# Mutational analysis of a minibinder against a *Nocardioides* DUF402 protein

The target was a DUF402 domain-containing protein from *Nocardioides*.

Target sequence: MSKWGGGAHWEFEGVLLGSDTHGEWIGVPAGTLHVRPGARYVAEVDSVTVLSPTAWSLPTFHAPGIWCTVYVDIASPPRWDHEGEVPVLRSVDLDLDVIRGDTGRVWVDDEDEFAAHRVSLGYPADVVRAALAECQRVHHAVASGHPPYDGSAEGWLARVRGLSPR

Starting binder sequence: QERSRLRGKLRIRFFDIDDEDGIEELKEYVIDQVKYLLENYGDNGVFTEEELEELLEELEDDDLTGAELMELFFEVQKIIDEVEENQ

Structure prediction before any mutation:
């Protein structure tokens, strides 16, 4: 009875922008529809997400205008599935998030959710270690402004602005 | 890379393991991964066909729990990673 919603996976479209030493950059323009069974929302601002096939995190950098500037999901390493009409990126969300708010405050979210799920869903010990280690690493990097959290995502965000009318 | 078309649509999908629909979709994905391995590889230093067939039987068990699925998901990801490293 403690579930806050029916829950499902969010699905949305993105645009491959290019790559650099941090990985592949995916753009999501303002106006992009996000859907799951029973719910939907529309992106209020442009964002970019950088993907690395070995990383246990999916960092998203938002254009100004909403409550956070950085939102990093701790998740299983992303894997592309090319079997369908368009490429599909797949990852399992592992609950923990690292957030930089619009005021610059940095915090870790959903630690209690992670603690509950690691027991109820039996996360393997090495998965728990990887998720916690990545969360700690990302928290420090975001708080300290280490790349790619040093403002270098601004160039990628500029490319997303070119994709949609403002 | 030589893709001149830099902008293409793609779809992002997180598996949400909080409900039965998300669990079922993850299960179907892992089953497809095991079938792919069986179809494209024979016995090798990472697995035997018998080992993958046993995994598939576990995944297809009607009594599979969410915790069992999570264990199998990560086991299969490790297998795929090892196979790809040997390429």
């Amino acid at each position: 009875m403690s579930k806050w919603g029916g829950g499902a996976h969010w699905e949305f479209e993105g645009v491959l922008l290019g790559s650099d030493t941090h990985g592949e950059w995916i753009g999501v323009p303002a106006g992009t529809l996000h859907v799951r069974p029973g719910a939907r929302y529309v992106a209020e601002v442009d964002s970019v997400t950088v993907l690395s096939p070995t990383a246990w995190s999916l960092p998203t950098f938002h254009a100004p205008g909403i409550w956070c500037t950085v939102y990093v999901d701790i998740a299983s390493p992303p894997r592309w599935d090319h079997e369908g009409e368009v490429p599909v990126l797949r990852s399992v969300d592992l609950d923990l998030d690292v957030i930089r708010g619009d005021t610059g405050r940095v915090w870790v979210d959903d630690e209690d959710e992670f603690a509950a799920h690691r027991v109820s869903l039996g996360y393997p010990a090495d998965v728990v270690r990887a998720a916690l280690a990545e969360c700690q690493r990302v928290h420090h990097a975001v708080a300290s402004g280490h790349p790619p959290y040093d403002g270098s995502a601004e160039g990628w965000l500029a490319r997303v602005r070119g994709l949609s009318p403002r | 890379q030589e893709r001149s078309r830099l902008r293409g649509k793609l779809r992002i999908r997180f598996f949400d393991i909080d409900d039965e629909d998300g669990i079922e979709e993850l299960k179907e994905y892992v089953i497809d991964q095991v079938k792919y391995l069986l179809e494209n590889y024979g016995d090798n230093g990472v697995f035997t066909e018998e080992e993958l067939e046993e995994l598939l039987e576990e995944l297809e068990d009607d009594d599979l729990t969410g915790a069992e699925l999570m264990e199998l998901f990560f086991e299969v990801q490790k297998i795929i990673d090892e196979v790809e490293e040997n390429q």

All structures and effects on binding were computed, and none was tested experimentally.

## 1. Candidate I12F/F14M

In the binder's strand, I12 touched target F12 and L89, while the nearby loop residue F14 met target L58 and S91. With I12F/F14M introduced, the predicted verdict was improved binding, and this became the parent sequence. The new phenylalanine kept both packing partners, though not the backbone hydrogen bond to target F12, and M14 reached target D93. A larger ring beside a more flexible side chain may have fitted better, but neither mutation was isolated.

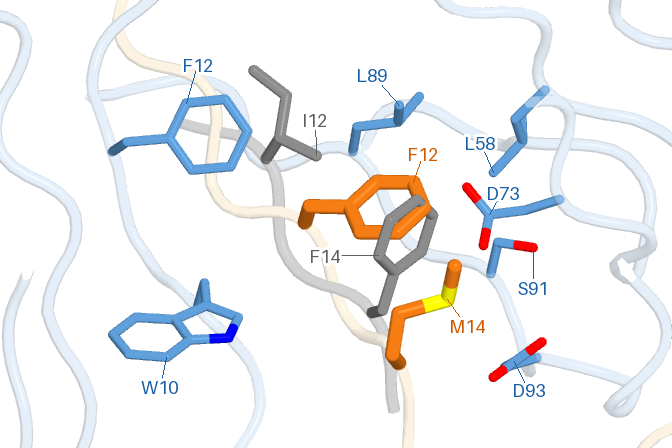
I12F/F14M near target F12, L89 and D93, with old side chains gray, new ones orange and target residues blue. Throughout, dashed lines are the polar contacts of just the one model drawn; only those that persist from model to model count as bonds in the text.

## 2. Candidate Y29F/M70L/Q77N

Binder Y29, in helix 1, contacted target D81 and R90; in helix 3, M70 touched target Y123 and Q77 hydrogen-bonded to target R79. The computed result of Y29F/M70L/Q77N was better binding, and all three mutations were kept. F29 lay against target R79 and D81, L70 retained Y123, and N77 both bonded to and packed against R79. Smaller side chains may have let the helices settle more snugly.

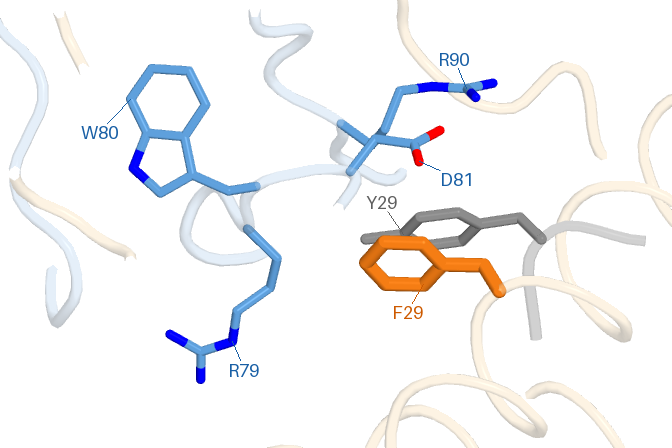
Y29F beside target R79, D81 and R90.

## 3. Candidate F74Y

F74Y added a hydroxyl to a helix 3 ring resting against target W56, S76 and V127. Predicted binding went down relative to the parent sequence. Tyrosine kept the same neighbors, suggesting that a polar group was costly in this largely hydrophobic patch.

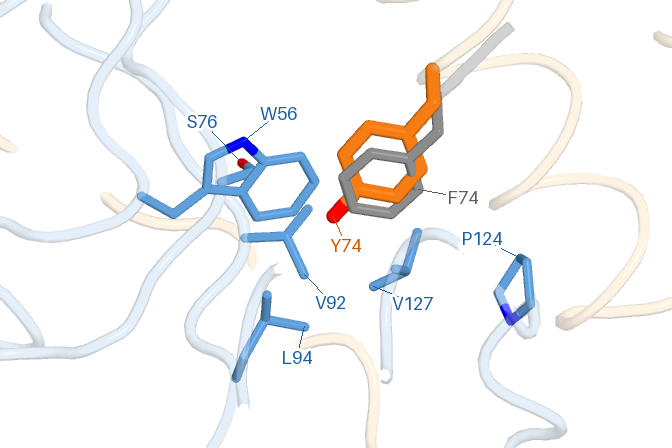
F74Y among target W56, S76 and V127.

## 4. Candidate E2D/E25K/F74L

Binder E2 had no stable partner, E25 in helix 1 formed a salt bridge with target R90, and F74 occupied the target's W56 patch. With E2D/E25K/F74L, the modeled hold on the target loosened greatly. The binder could no longer be placed reliably. Charge repulsion from R90 and loss of the aromatic ring were both plausible causes.

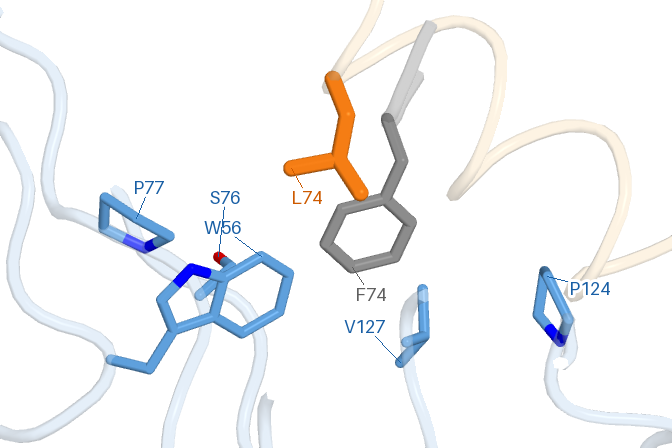
F74L with target W56, S76 and V127.

## 5. Candidate E2W

E2W replaced the unengaged glutamate in the binder's N-terminal loop. It appeared beneficial to predicted binding and entered the parent sequence. W2 nestled among target E24, L51, S52, P53, W80 and L89, with hydrogen bonds to P78 and W80, while binder R3 and R5 gained contacts nearby. The indole, offering a broad nonpolar face and a hydrogen-bond donor, probably anchored the loop.

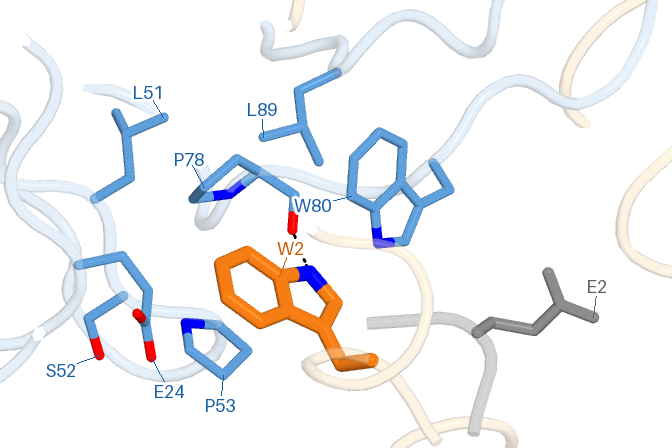
E2W with target L51, P53, P78, W80 and L89.

## 6. Candidate R3K/L10F/R13V

Binder R3 formed a salt bridge with target E24; along the strand, L10 touched target I26, and R13 lay against target E11 and R90. R3K/L10F/R13V was predicted to weaken binding sharply. K3 lost the salt bridge, V13 lost R90, and W2 lost its bond to target P78. F10 gained packing partners, but its bulk may have disturbed the neighboring anchor.

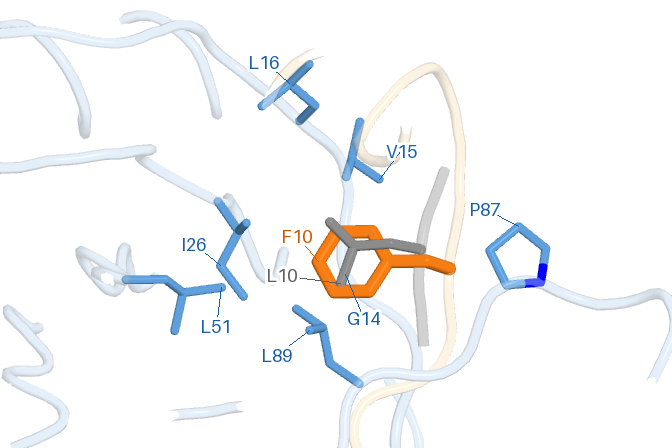
L10F near target G14, I26, P87 and L89.

## 7. Candidate Q1S/G66V/A67G

The binder's terminal Q1 made no lasting contact; in helix 3, G66 grazed target L121 and A67 touched target G122. For Q1S/G66V/A67G, the computed verdict was improvement, and the set was carried forward. V66 packed against L121 and G67 formed a backbone hydrogen bond with it, while S1 remained free. Valine plausibly supplied hydrophobic surface as glycine allowed a closer approach.

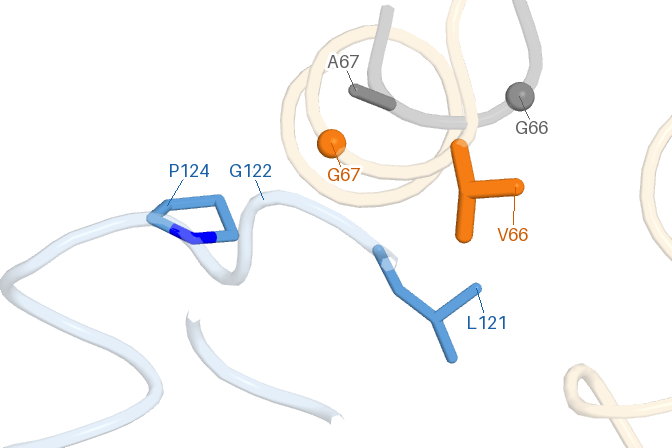
G66V/A67G beside target L121, G122 and P124.

## 8. Candidate R13V/F15Y/E71G

Binder R13 formed salt bridges with target E11 and E83, loop residue F15 rested on target R90 and V92, and E71 in helix 3 met target P124. The net prediction for R13V/F15Y/E71G was much poorer binding. Y15 hydrogen-bonded to R90, but V13 gave up both salt bridges and G71 scarcely reached P124. Any of the three could have contributed.

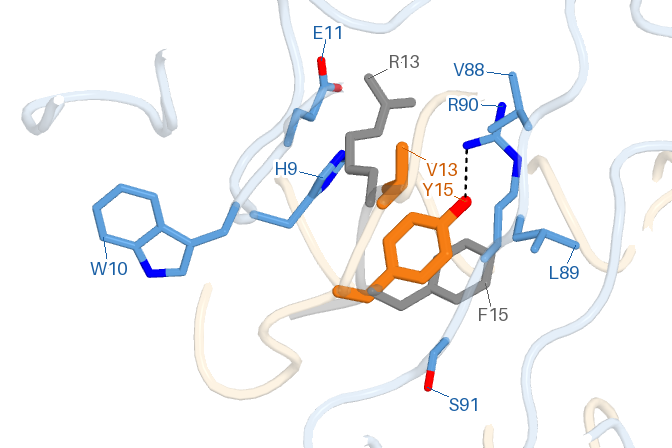
R13V/F15Y near target H9, E11 and R90.

## 9. Candidate K9P/I17L/D18A

Strand residue K9 touched target E13, loop residue I17 contacted target V92, L121 and Y123, and D18 lay against target H117 near the like-charged E113. K9P/I17L/D18A left predicted binding about level with the parent sequence, which was retained. L17 kept only V92, while P9 and A18 made marginal contact. Relief of charge repulsion may have offset the lost packing.

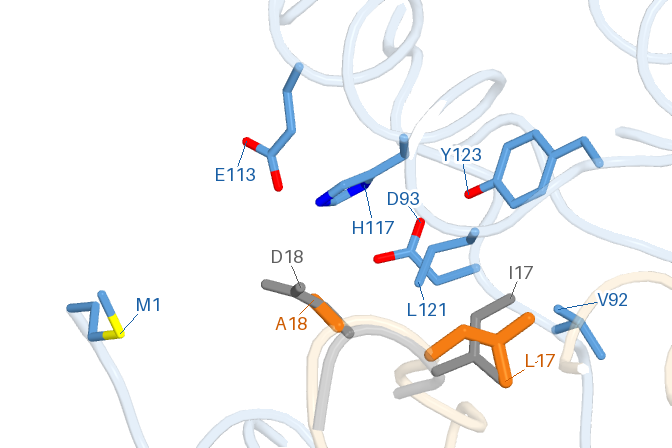
I17L/D18A with target V92, E113, H117, L121 and Y123.

## 10. Candidate R13V/E25Q/D81N

All three binder positions carried salt bridges: R13 to target E11 and E83, E25 to target R90, and D81, in helix 3, to target R79. With R13V/E25Q/D81N, the predicted grip slackened. V13 packed along the target's strands, Q25 hydrogen-bonded to target H9, and N81 to R79. These neutral contacts apparently did not replace the charge pairs.

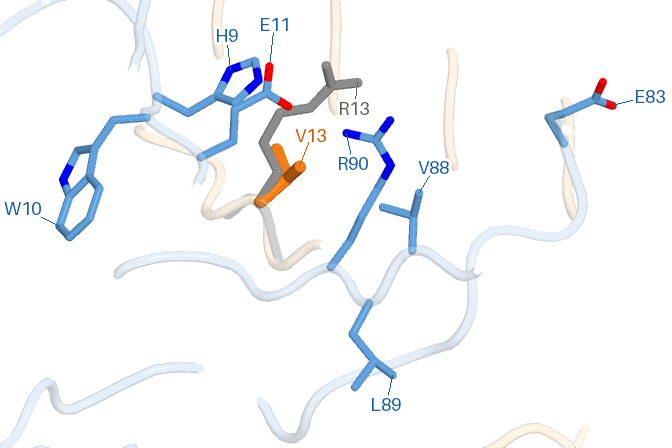
R13V among target E11, E83, V88 and R90.

## 11. Candidate R13V/D81N

R13V/D81N neutralized the binder's partners for target E11, E83 and R79 while leaving E25 intact. The pair appeared detrimental to modeled binding. V13 made backbone bonds to target L89 and S91, but N81 only brushed R79. A penalty thus arose without E25Q, probably through the missing salt bridges.

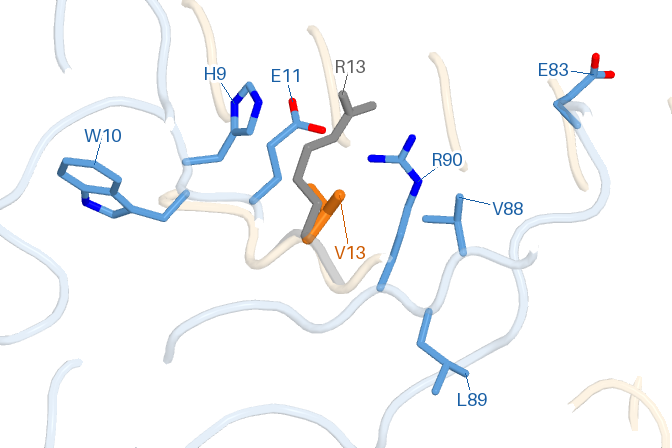
R13V beside target E11, E83, L89 and R90.

## 12. Candidate F15Y/D32S

Binder F15 lay on target R90 and V92, whereas D32 in helix 1 had no consistent partner. F15Y/D32S was predicted to weaken binding. Y15 added a hydrogen bond to R90, and S32 skimmed target E83. The backbone of binder R13 lost its own bond to R90, so the hydroxyl may have competed with an existing interaction.

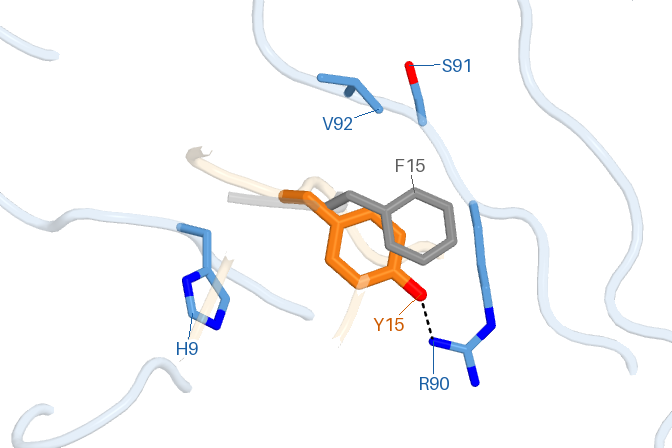
F15Y near target H9, R90 and V92.

## 13. Candidate D16N/F73H

Loop residue D16 hardly reached target K3, and F73 in helix 3 touched target V92. The predicted verdict on D16N/F73H was essentially no change, and the parent sequence stood. N16 met target W10, while H73 largely withdrew from V92. Either both positions were tolerant or their effects canceled.

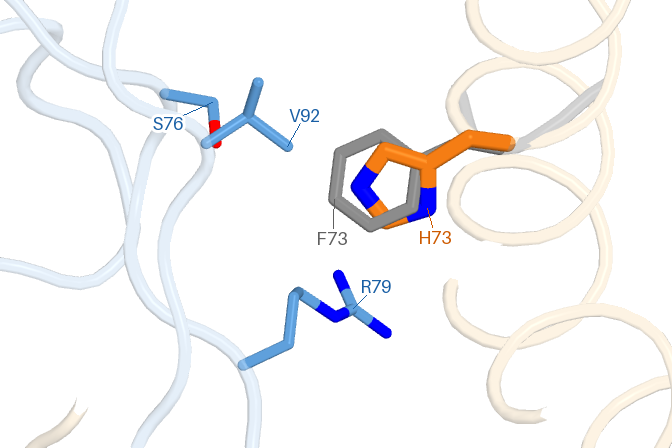
F73H with target S76, R79 and V92.

## 14. Candidate R5V/F12L/D16V

Binder R5, in the N-terminal loop, touched target W80; binder F12 contacted target A8, F12, L58, L89 and S91; and D16 was nearly free. Overall, R5V/F12L/D16V left computed binding about the same and was not adopted. L12 kept only target F12, whereas V5 added target L16 and V16 met target H9. New peripheral packing may have compensated for the missing ring.

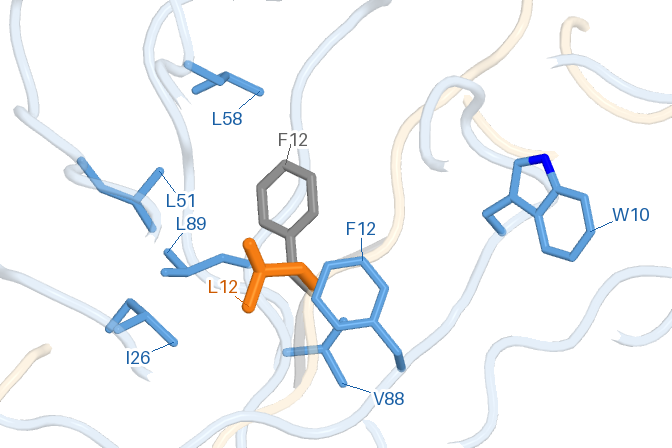
F12L among target F12, L58 and L89.

## 15. Candidate F15Y

F15Y alone modified the binder ring lying on target R90 and V92. Predicted binding fell far below that of the parent sequence. Y15 kept its packing and bonded to R90, but binder R13 again lost its backbone bond to R90, and binder F12 and M14 left target A8. The hydroxyl was sufficient for the penalty, perhaps because it shifted the strand or was costly to desolvate.

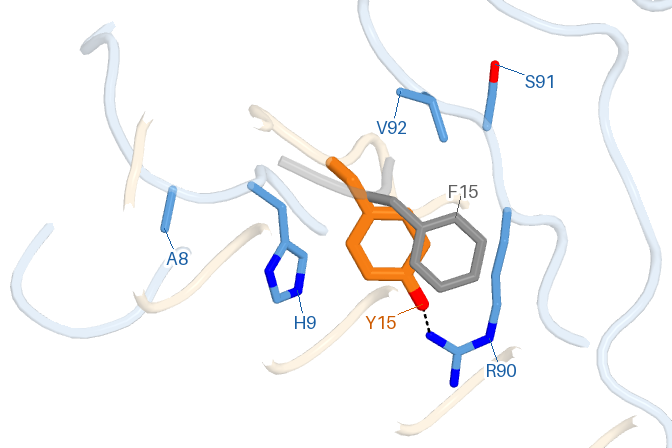
F15Y beside target A8, R90 and V92.

## 16. Candidate W2Y/F15Y/F73Y

Binder W2 filled the site around target L51 and W80, while F15 and F73 both touched target V92. With W2Y/F15Y/F73Y, the modeled hold loosened. Y2 found no stable contact, although Y15 and Y73 kept their packing. Loss of the anchor was a likely contributor, inseparable here from the effect of Y15, which made no hydrogen bond to target R90.

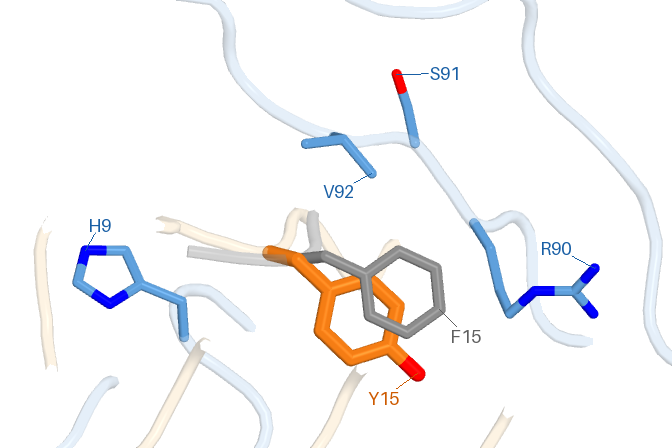
F15Y with target R90, S91 and V92.

## 17. Candidate F15Y/E25Q

Binder F15 and E25 both engaged target R90, through packing and a salt bridge respectively. F15Y/E25Q appeared harmful to predicted binding. Y15 hydrogen-bonded to R90, and Q25 turned to target H9. As in candidates 12 and 16, the decline was milder than with F15Y alone, a difference the contacts did not explain.

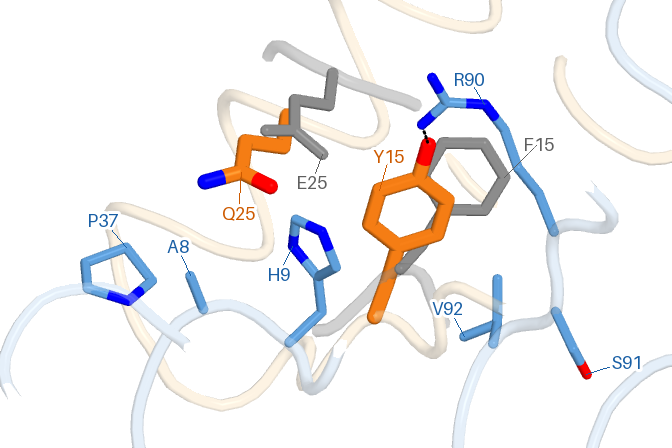
F15Y/E25Q near target H9, R90 and V92.

## Final design and interface preferences

The best design was candidate 7, carrying Q1S/E2W/I12F/F14M/Y29F/G66V/A67G/M70L/Q77N. It was predicted to bind far better than the starting design, with a confidently modeled interface.

Final binder sequence: SWRSRLRGKLRFRMFDIDDEDGIEELKEFVIDQVKYLLENYGDNGVFTEEELEELLEELEDDDLTVGELLELFFEVNKIIDEVEENQ

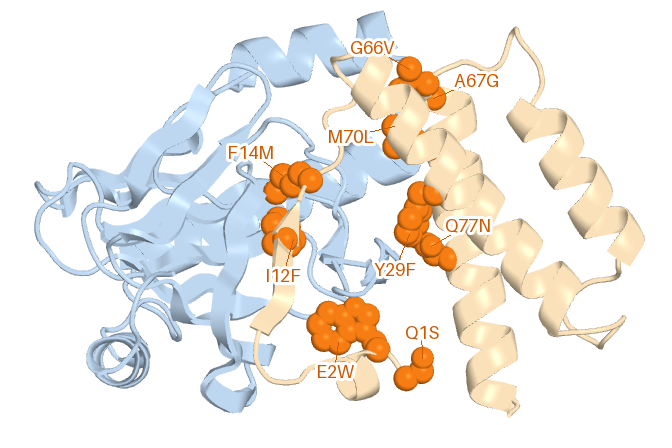
The final complex, with the target pale blue, the binder pale orange and side chains that differ from the start as orange spheres.

The predictions favored a binder whose residues 8–15 made backbone hydrogen bonds to two target segments, F12–L16 and L89–D93. This stretch was best served by a hydrophobic residue at position 12, accompanied by methionine at 14, and by phenylalanine at 15. Tryptophan at binder position 2 added an anchor near target L51 and W80, the only gain traced to a single mutation. In helix 3, the models favored phenylalanine at 74 against target W56 and V127. V66 and G67 beside target L121, L70 on target Y123 and N77 on target R79 were supported only as members of groups.

The predictions also favored keeping the salt bridges of binder R13, E25 and D81, although none was tested alone. They argued against tyrosine at 15 or 74 and, less directly, against shrinking W2. An added hydrogen bond or broader packing did not reliably improve predicted binding when neighboring interactions were lost.